Designing a minibinder against a Paenibacillus group-specific protein

The target is a Paenibacillus protein annotated as a group-specific protein, possibly just one domain of it. The site combines its N-terminal segment with nearby loops, strands and helices, and mixes aromatic and acidic side chains.

Target sequence: MSEFSESYHYRTSDPLIVKEILKNAQQEGYVLPPENGWVTFVVKDSQFEPLPAIVNHNPGMLLHYVYAEDHGYSVRLFDKSEEISQYFCDWDDEIRIRDDRFDLQPFFKNGLLVEDSELEGLFSPASMDELFHHEPYYRIAQLLGLPYYEWFSYHSVAYNEDGYTGLLRVVRE

Starting binder, 63 residues: KKIVTVRLKRPKKPLRVPKGLPYLSALFWYKNDDGVEVLVAAVVPSEVLVNAPEGTEIEVEVD

Structure prediction before any mutation:
């Protein structure tokens, strides 16, 4: 058993925009209050991969974040329906990085990250010891200013509603 | 909607379990009806994450 996080983060200060995304996509979930320029949300049927329905109804800048302690992590950035950057690192048996479509420039251009030499080494861990010592999956979430990235998923929110203030629940029509 | 039994396997390093959340979604390896091992996220009491011994059987909801 291990930690699991999966969440969507929409670049806005208005949680009602995110509520509308979920309604238009006919998805059920929770929308959290705005923090650090992000509105975070979780989706009932989403697991590991961003739902096409969410991406297809995205009007702006959307980030999908996954951390699975026994498997890997991913960061995927969408400009409307277009995936403009994706990074995967998994470690089922050995470290495997998929970064052929990874680009930091969209993150800089959209003010999501500040250029820093720390970022150069963050995405190329050489060993499992280096990976778990530096915790790049947490560090990238911190640098992005994600307000929720530890033990944070649909089921963690749904079973702990009282632990989160200002939740908006969206039900499927 | 399907309830299955999983046997706990404790990680080599201690879990960093957040305080104040009585339930957490954690990852488990589960052998499905086709005999394939799959990774599933399922909700368990946080006390189970902190305290349950290696090999403890728990029931979790999948699908």
């Amino acid at each position: 058993m291990s930690e699991f996080s999966e969440s969507y983060h929409y670049r806005t200060s208005d949680p009602l925009i995110v509520k509308e995304i979920l309604k238009n996509a006919q998805q059920e979930g929770y929308v959290l209050p705005p923090e650090n320029g992000w509105v975070t949300f979780v989706v009932k049927d989403s697991q590991f991969e961003p739902l096409p329905a969410i991406v297809n109804h995205n009007p702006g800048m959307l980030l999908h974040y996954v951390y699975a302690e026994d498997h890997g992590y991913s960061v995927r950035l969408f400009d409307k329906s277009e995936e403009i950057s994706q990074y995967f690192c998994d470690w089922d048996d050995e470290i495997r990085i998929r970064d052929d479509r990874f680009d930091l420039q969209p993150f800089f251009k959209n003010g999501l990250l500040v250029e820093d030499s720390e970022l150069e080494g963050l995405f190329s861990p050489a060993s499992m010891d280096e990976l778990f010592h530096h915790e790049p999956y947490y560090r990238i979430a911190q640098l992005l200013g994600l307000p929720y990235y530890e033990w944070f998923s649909y089921h963690s929110v749904a079973y702990n509603e009282d632990g989160y203030t200002g939740l908006l629940r969206v039900v499927r029509e | 909607k399907k309830i299955v039994t999983v046997r706990l396997k404790r990680p080599k390093k201690p879990l960093r379990v957040p305080k104040g959340l009585p339930y957490l979604s954690a990852l488990f390896w589960y052998k499905n009806d086709d005999g394939v091992e799959v990774l599933v996220a399922a909700v368990v009491p946080s006390e189970v994450l902190v305290n349950a011994p290696e090999g403890t059987e728990i029931e979790v909801e999948v699908d």

All structures and outcomes here come from computation, and none has been tested in the lab. Each variant is built on and compared with the template, the best design so far. The first template has no reliably modelled position on the target.

1. R to Q at position 16 ranks lower. This removes a positive charge from a binder loop, but neither design docks convincingly, so no contact explains the drop. R16 stays.

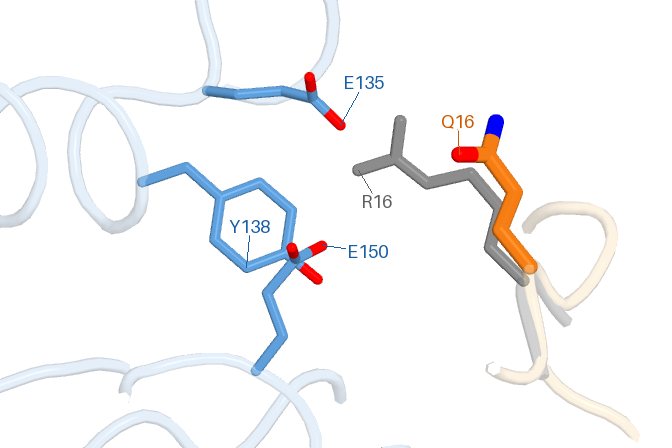
R to Q at binder position 16 near target E135, Y138 and E150, with the old side chain gray, the new one orange and target residues blue. These views use one predicted model apiece and draw its polar contacts as dashes; the description keeps to bonds found in a majority of the models.

2. P to A at position 22 with S to Y at position 25 leaves predicted binding unchanged. Removing a loop proline and adding an aromatic ring to the binder's second strand does not settle its placement, and neither mutation is kept.

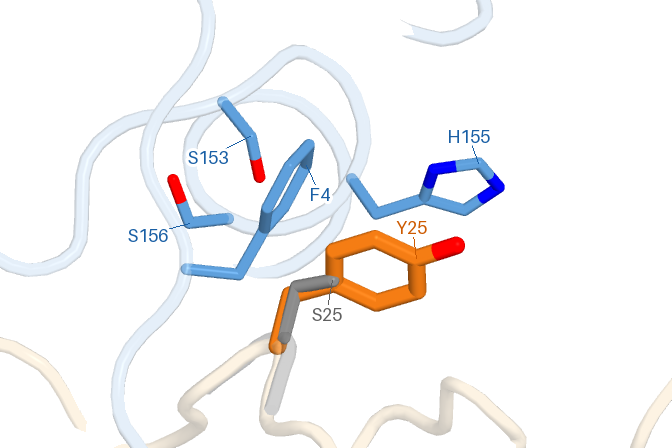
S to Y at position 25, with target F4, S153, H155 and S156.

3. L to F at position 39 ranks about level with the template. The larger hydrophobic residue on the third strand leaves the docking just as uncertain, and L39 remains.

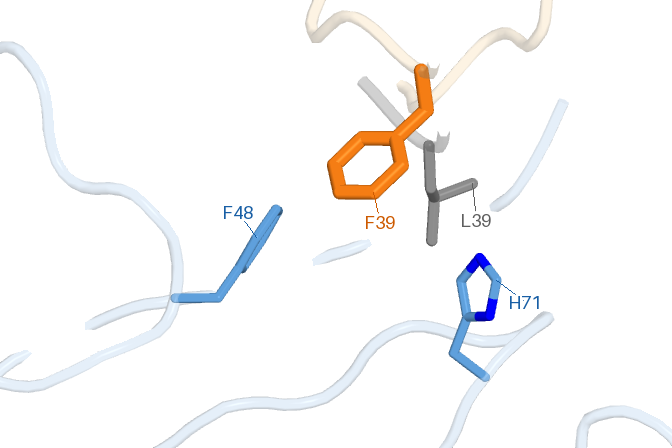
L to F at position 39, with target F48 and H71.

4. With L to Y at position 27, V to M at position 43 and L to V at position 49, predicted binding is again unchanged. These lie on the second strand, third strand and helix. Without a defined interface, the tie says little about what each position prefers, and all three are dropped.

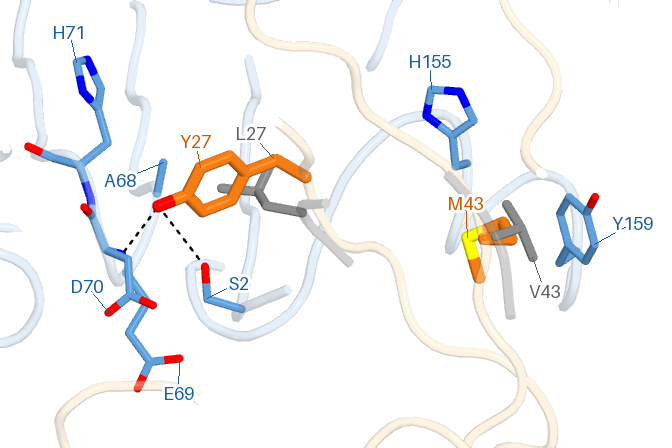
L to Y at position 27 and V to M at position 43, with target S2, A68 to H71, H155 and Y159.

5. P to G at position 11 greatly improves predicted binding. The binder now takes a defined position, with the G11 backbone hydrogen-bonded to that of target M1. Proline lacks an amide hydrogen and restricts the chain, so glycine plausibly lets this loop bend and pair with the target's N-terminus. This becomes the template.

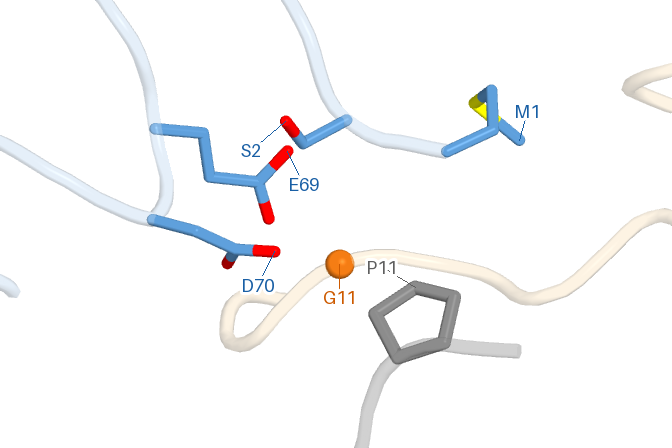
P to G at position 11, with target M1, S2, E69 and D70.

6. Together, S to A at position 25, A to K at position 41 and S to T at position 46 are predicted to stabilize the complex. Binder S25 had hydrogen bonds to target F4, W151 and S153, whereas A25 nestles against F4, H155 and S156. K41 retains alanine's contact with target F4 and H155, reaches F48, forms a salt bridge with E6 and hydrogen-bonds to the target's S46 backbone. Binder position 46, in the helix, makes no lasting contact either way. Elsewhere, binder L21 gains target N160 and Y164, while P18 and L49 lose contacts. The credit cannot yet be divided, and all three carry forward.

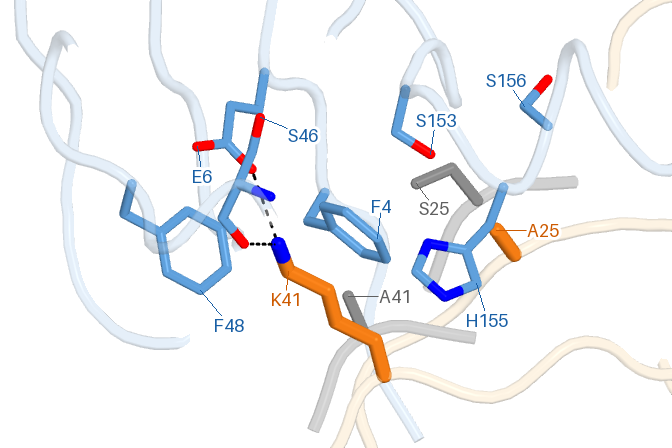
S to A at position 25 and A to K at position 41, with target F4, E6, S46, F48, S153, H155 and S156.

7. Reverting K to A at position 41 reduces predicted binding. Alanine touches only target F4, giving up E6, S46, F48 and H155. This isolates the lysine's contribution, and it stays. Its likely merit is a long hydrocarbon stem that lies along aromatic rings and delivers a positive tip to an acid.

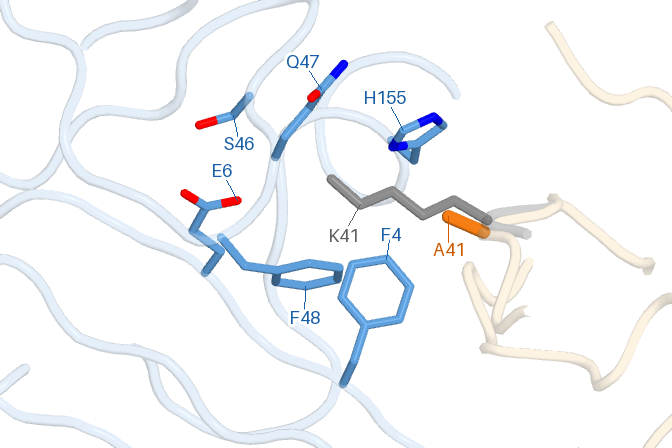
K to A at position 41, with target F4, E6, S46, Q47, F48 and H155.

8. K to R at position 13 is predicted to be tolerated, without gain. This loop residue trades contact with target E69 for F132. Both side chains are long and positive, which may make them interchangeable here. The template keeps K13.

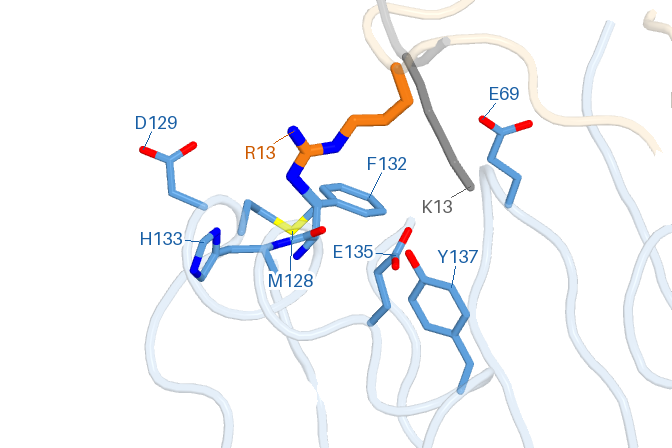
K to R at position 13, with target residues including E69, F132, E135 and Y137.

9. L to Q at position 21 makes no real difference to the ranking. Leucine, in a binder loop, rests against target N160 and Y164. Glutamine still meets N160 and hydrogen-bonds to Y164, so a polar contact apparently substitutes for a greasy one. L21 is retained.

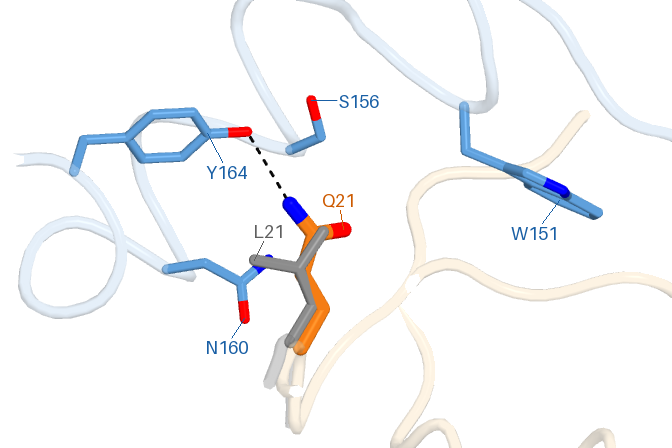
L to Q at position 21, with target W151, S156, N160 and Y164.

10. A to V at position 25 is predicted to be severely damaging. Valine still touches target H155 and S156 but loses F4, and binder K41 loses both H155 and its salt bridge to E6. New contacts from binder L15 and L27 do not compensate. The branched side chain probably crowds a tight spot and shifts the neighboring interface. Alanine stays.

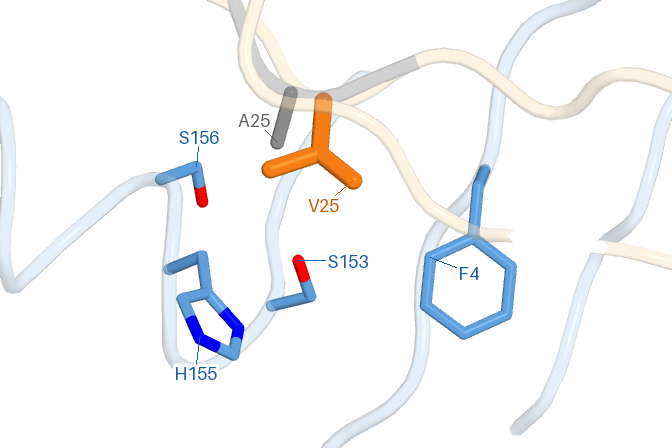
A to V at position 25, with target F4, S153, H155 and S156.

11. Predicted binding is unchanged by Y to R at position 23, on the second strand. Tyrosine lies against target Y159, whereas arginine hydrogen-bonds to that residue's backbone. Both bond to target N160 through their own backbone, and binder K12 gains a bond to the D70 backbone. The trade looks even, and Y23 remains.

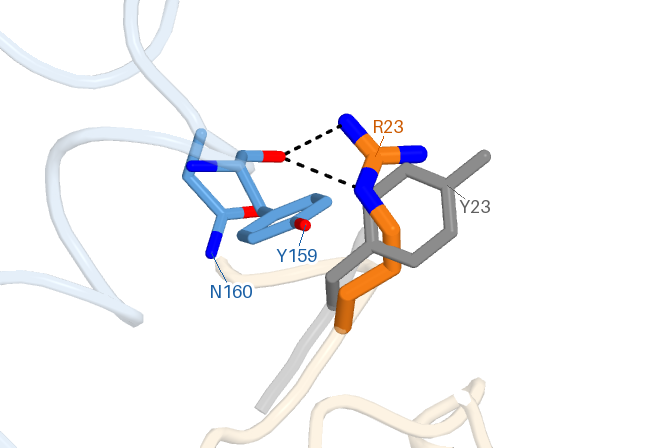
Y to R at position 23, with target Y159 and N160.

12. V to A at position 44 is predicted to be advantageous. Neither side chain on this third-strand position holds a contact with the target. Binder L15 gains target M1 and binder E61 gains Y159, while L21 loses Y164. The effect seems indirect, perhaps a small adjustment in how the binder sits. A44 joins the template.

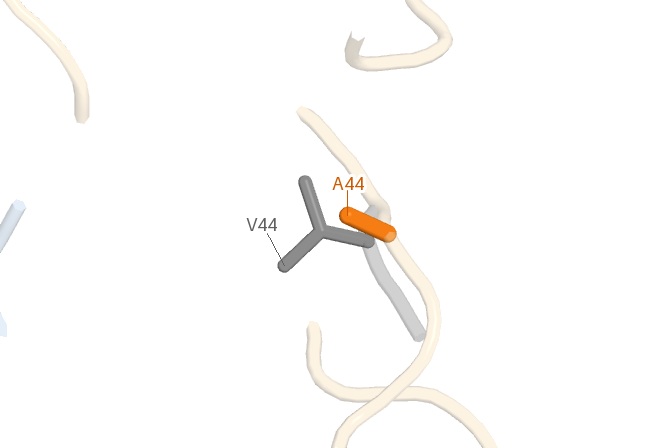
V to A at position 44, with no target residue near enough to draw.

13. The combination of L to Q at position 27, K to E at position 41 and L to M at position 49 is predicted to bind worse. Q27 keeps the backbone pairing with target S2 and the contact with F4, but loses F48. E41 still touches F4 and F48 but loses E6, S46 and H155. Position 49 meets target M1 either way, and binder K12 loses bonds to D70 and W91. Placing an acid near E6 is a reasonable suspect, though no mutation is isolated. None is kept.

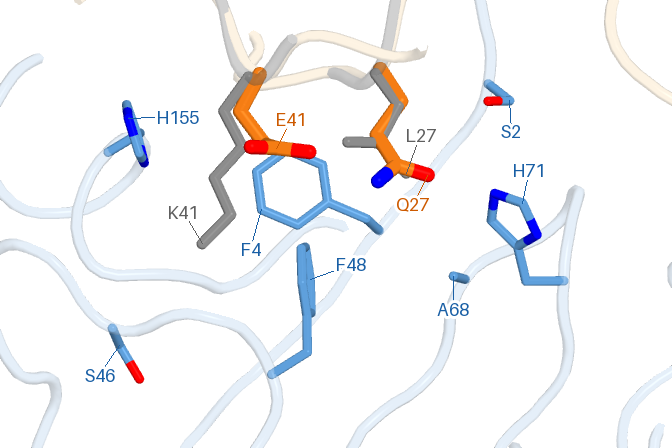
L to Q at position 27 and K to E at position 41, with target S2, F4, S46, F48, A68, H71 and H155.

14. R to K at position 7 with V to I at position 62 ranks higher, and both enter the template. These conservative mutations sit on the first and fourth strands, and neither position engages the target consistently before or after. The contacts do not explain the gain or show which mutation provides it.

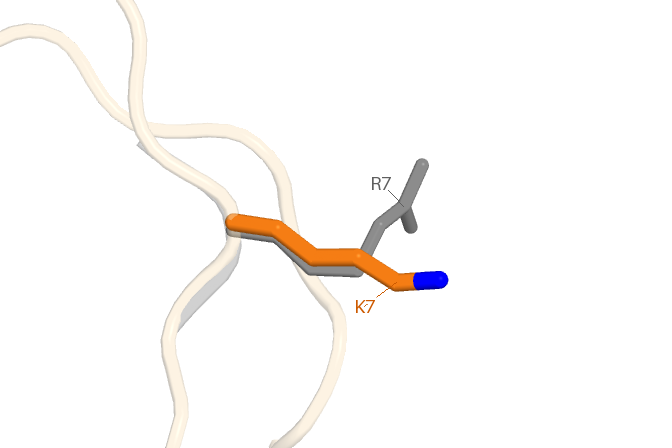
R to K at position 7, with no target residue close enough to show.

15. L to S at position 27 is predicted to destabilize the complex strongly. The backbone pairing with target S2 survives, but serine loses leucine's contacts with F4 and F48, and binder K12 comes away from D70. Backbone pairing alone appears insufficient without a hydrophobic side chain to cover those rings. L27 stays.

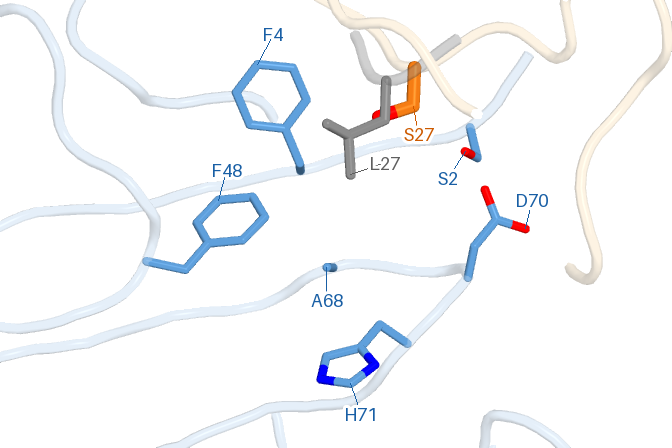
L to S at position 27, with target S2, F4, F48, A68, D70 and H71.

16. K to W at position 13 reduces predicted binding. In the current template, K13 forms salt bridges with target E3 and E135, hydrogen-bonds to Y67 and Y138, and touches E69 and F132. Tryptophan keeps none of this, and neighboring K12 also loses contacts. Given the earlier tie with arginine, the site seems to prefer a flexible positive side chain to a bulky neutral ring. K13 is kept.

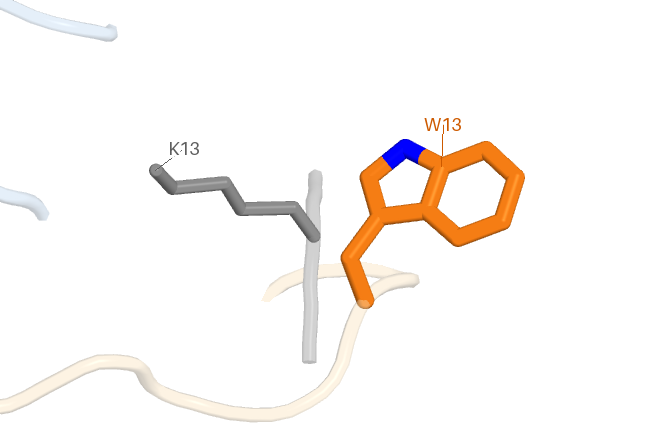
K to W at position 13, with the old binder overlaid on the new pose and no target residue within drawing range.

17. Y to L at position 23 with K to N at position 41 ranks far lower. L23 preserves the contacts with target Y159 and N160. N41 touches F4 and hydrogen-bonds to S153 and H155, but gives up E6, S46 and F48. Binder A25 also loses F4, and D63 its bond to H155. Losing the lysine is the likelier cause, in line with variant 7, although L23 may contribute. Both are discarded.

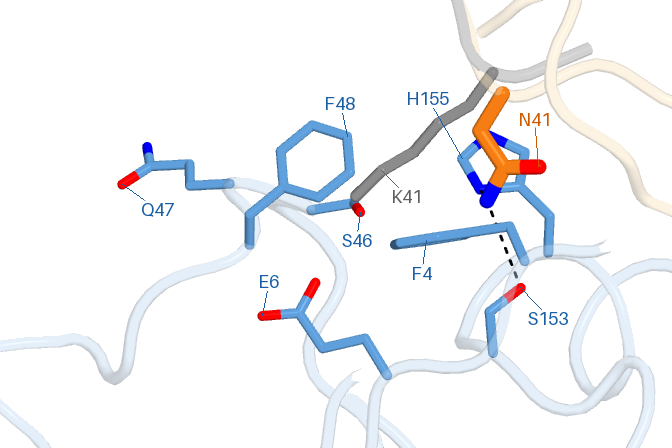
K to N at position 41, with target F4, E6, S46, Q47, F48, S153 and H155.

The best design overall is variant 14, which ranks far above the start and has a confidently predicted interface. It carries K7, G11, A25, K41, A44, T46 and I62.

Final sequence: KKIVTVKLKRGKKPLRVPKGLPYLAALFWYKNDDGVEVLVKAVAPTEVLVNAPEGTEIEVEID

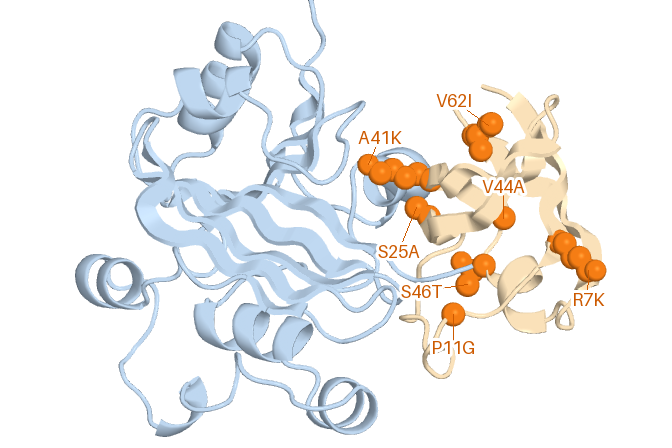
The final complex, with the target pale blue, the binder pale orange and side chains that differ from the start as orange spheres.

The predictions favor a binder that grips the target's N-terminus through backbone hydrogen bonds, from binder positions 9 and 11 to M1 and from 27 to S2. Position 11 does much better with glycine than proline. Around target F4, F48 and H155, they favor a small alanine at binder position 25, a hydrophobic leucine at 27 and a lysine at 41 that reaches E6. Position 13 suits a long positive side chain, with lysine bridging target E3 and E135 in the final model. Positions 21 and 23 appear more forgiving and accept glutamine and arginine, respectively.

The choices to avoid, by these predictions, are valine at 25, serine at 27, tryptophan at 13 and alanine at 41. Glutamate and asparagine at 41 also look unfavorable, though both appear only alongside other mutations. Positions away from the contact surface are worth varying too, since mutations there improve predicted binding twice.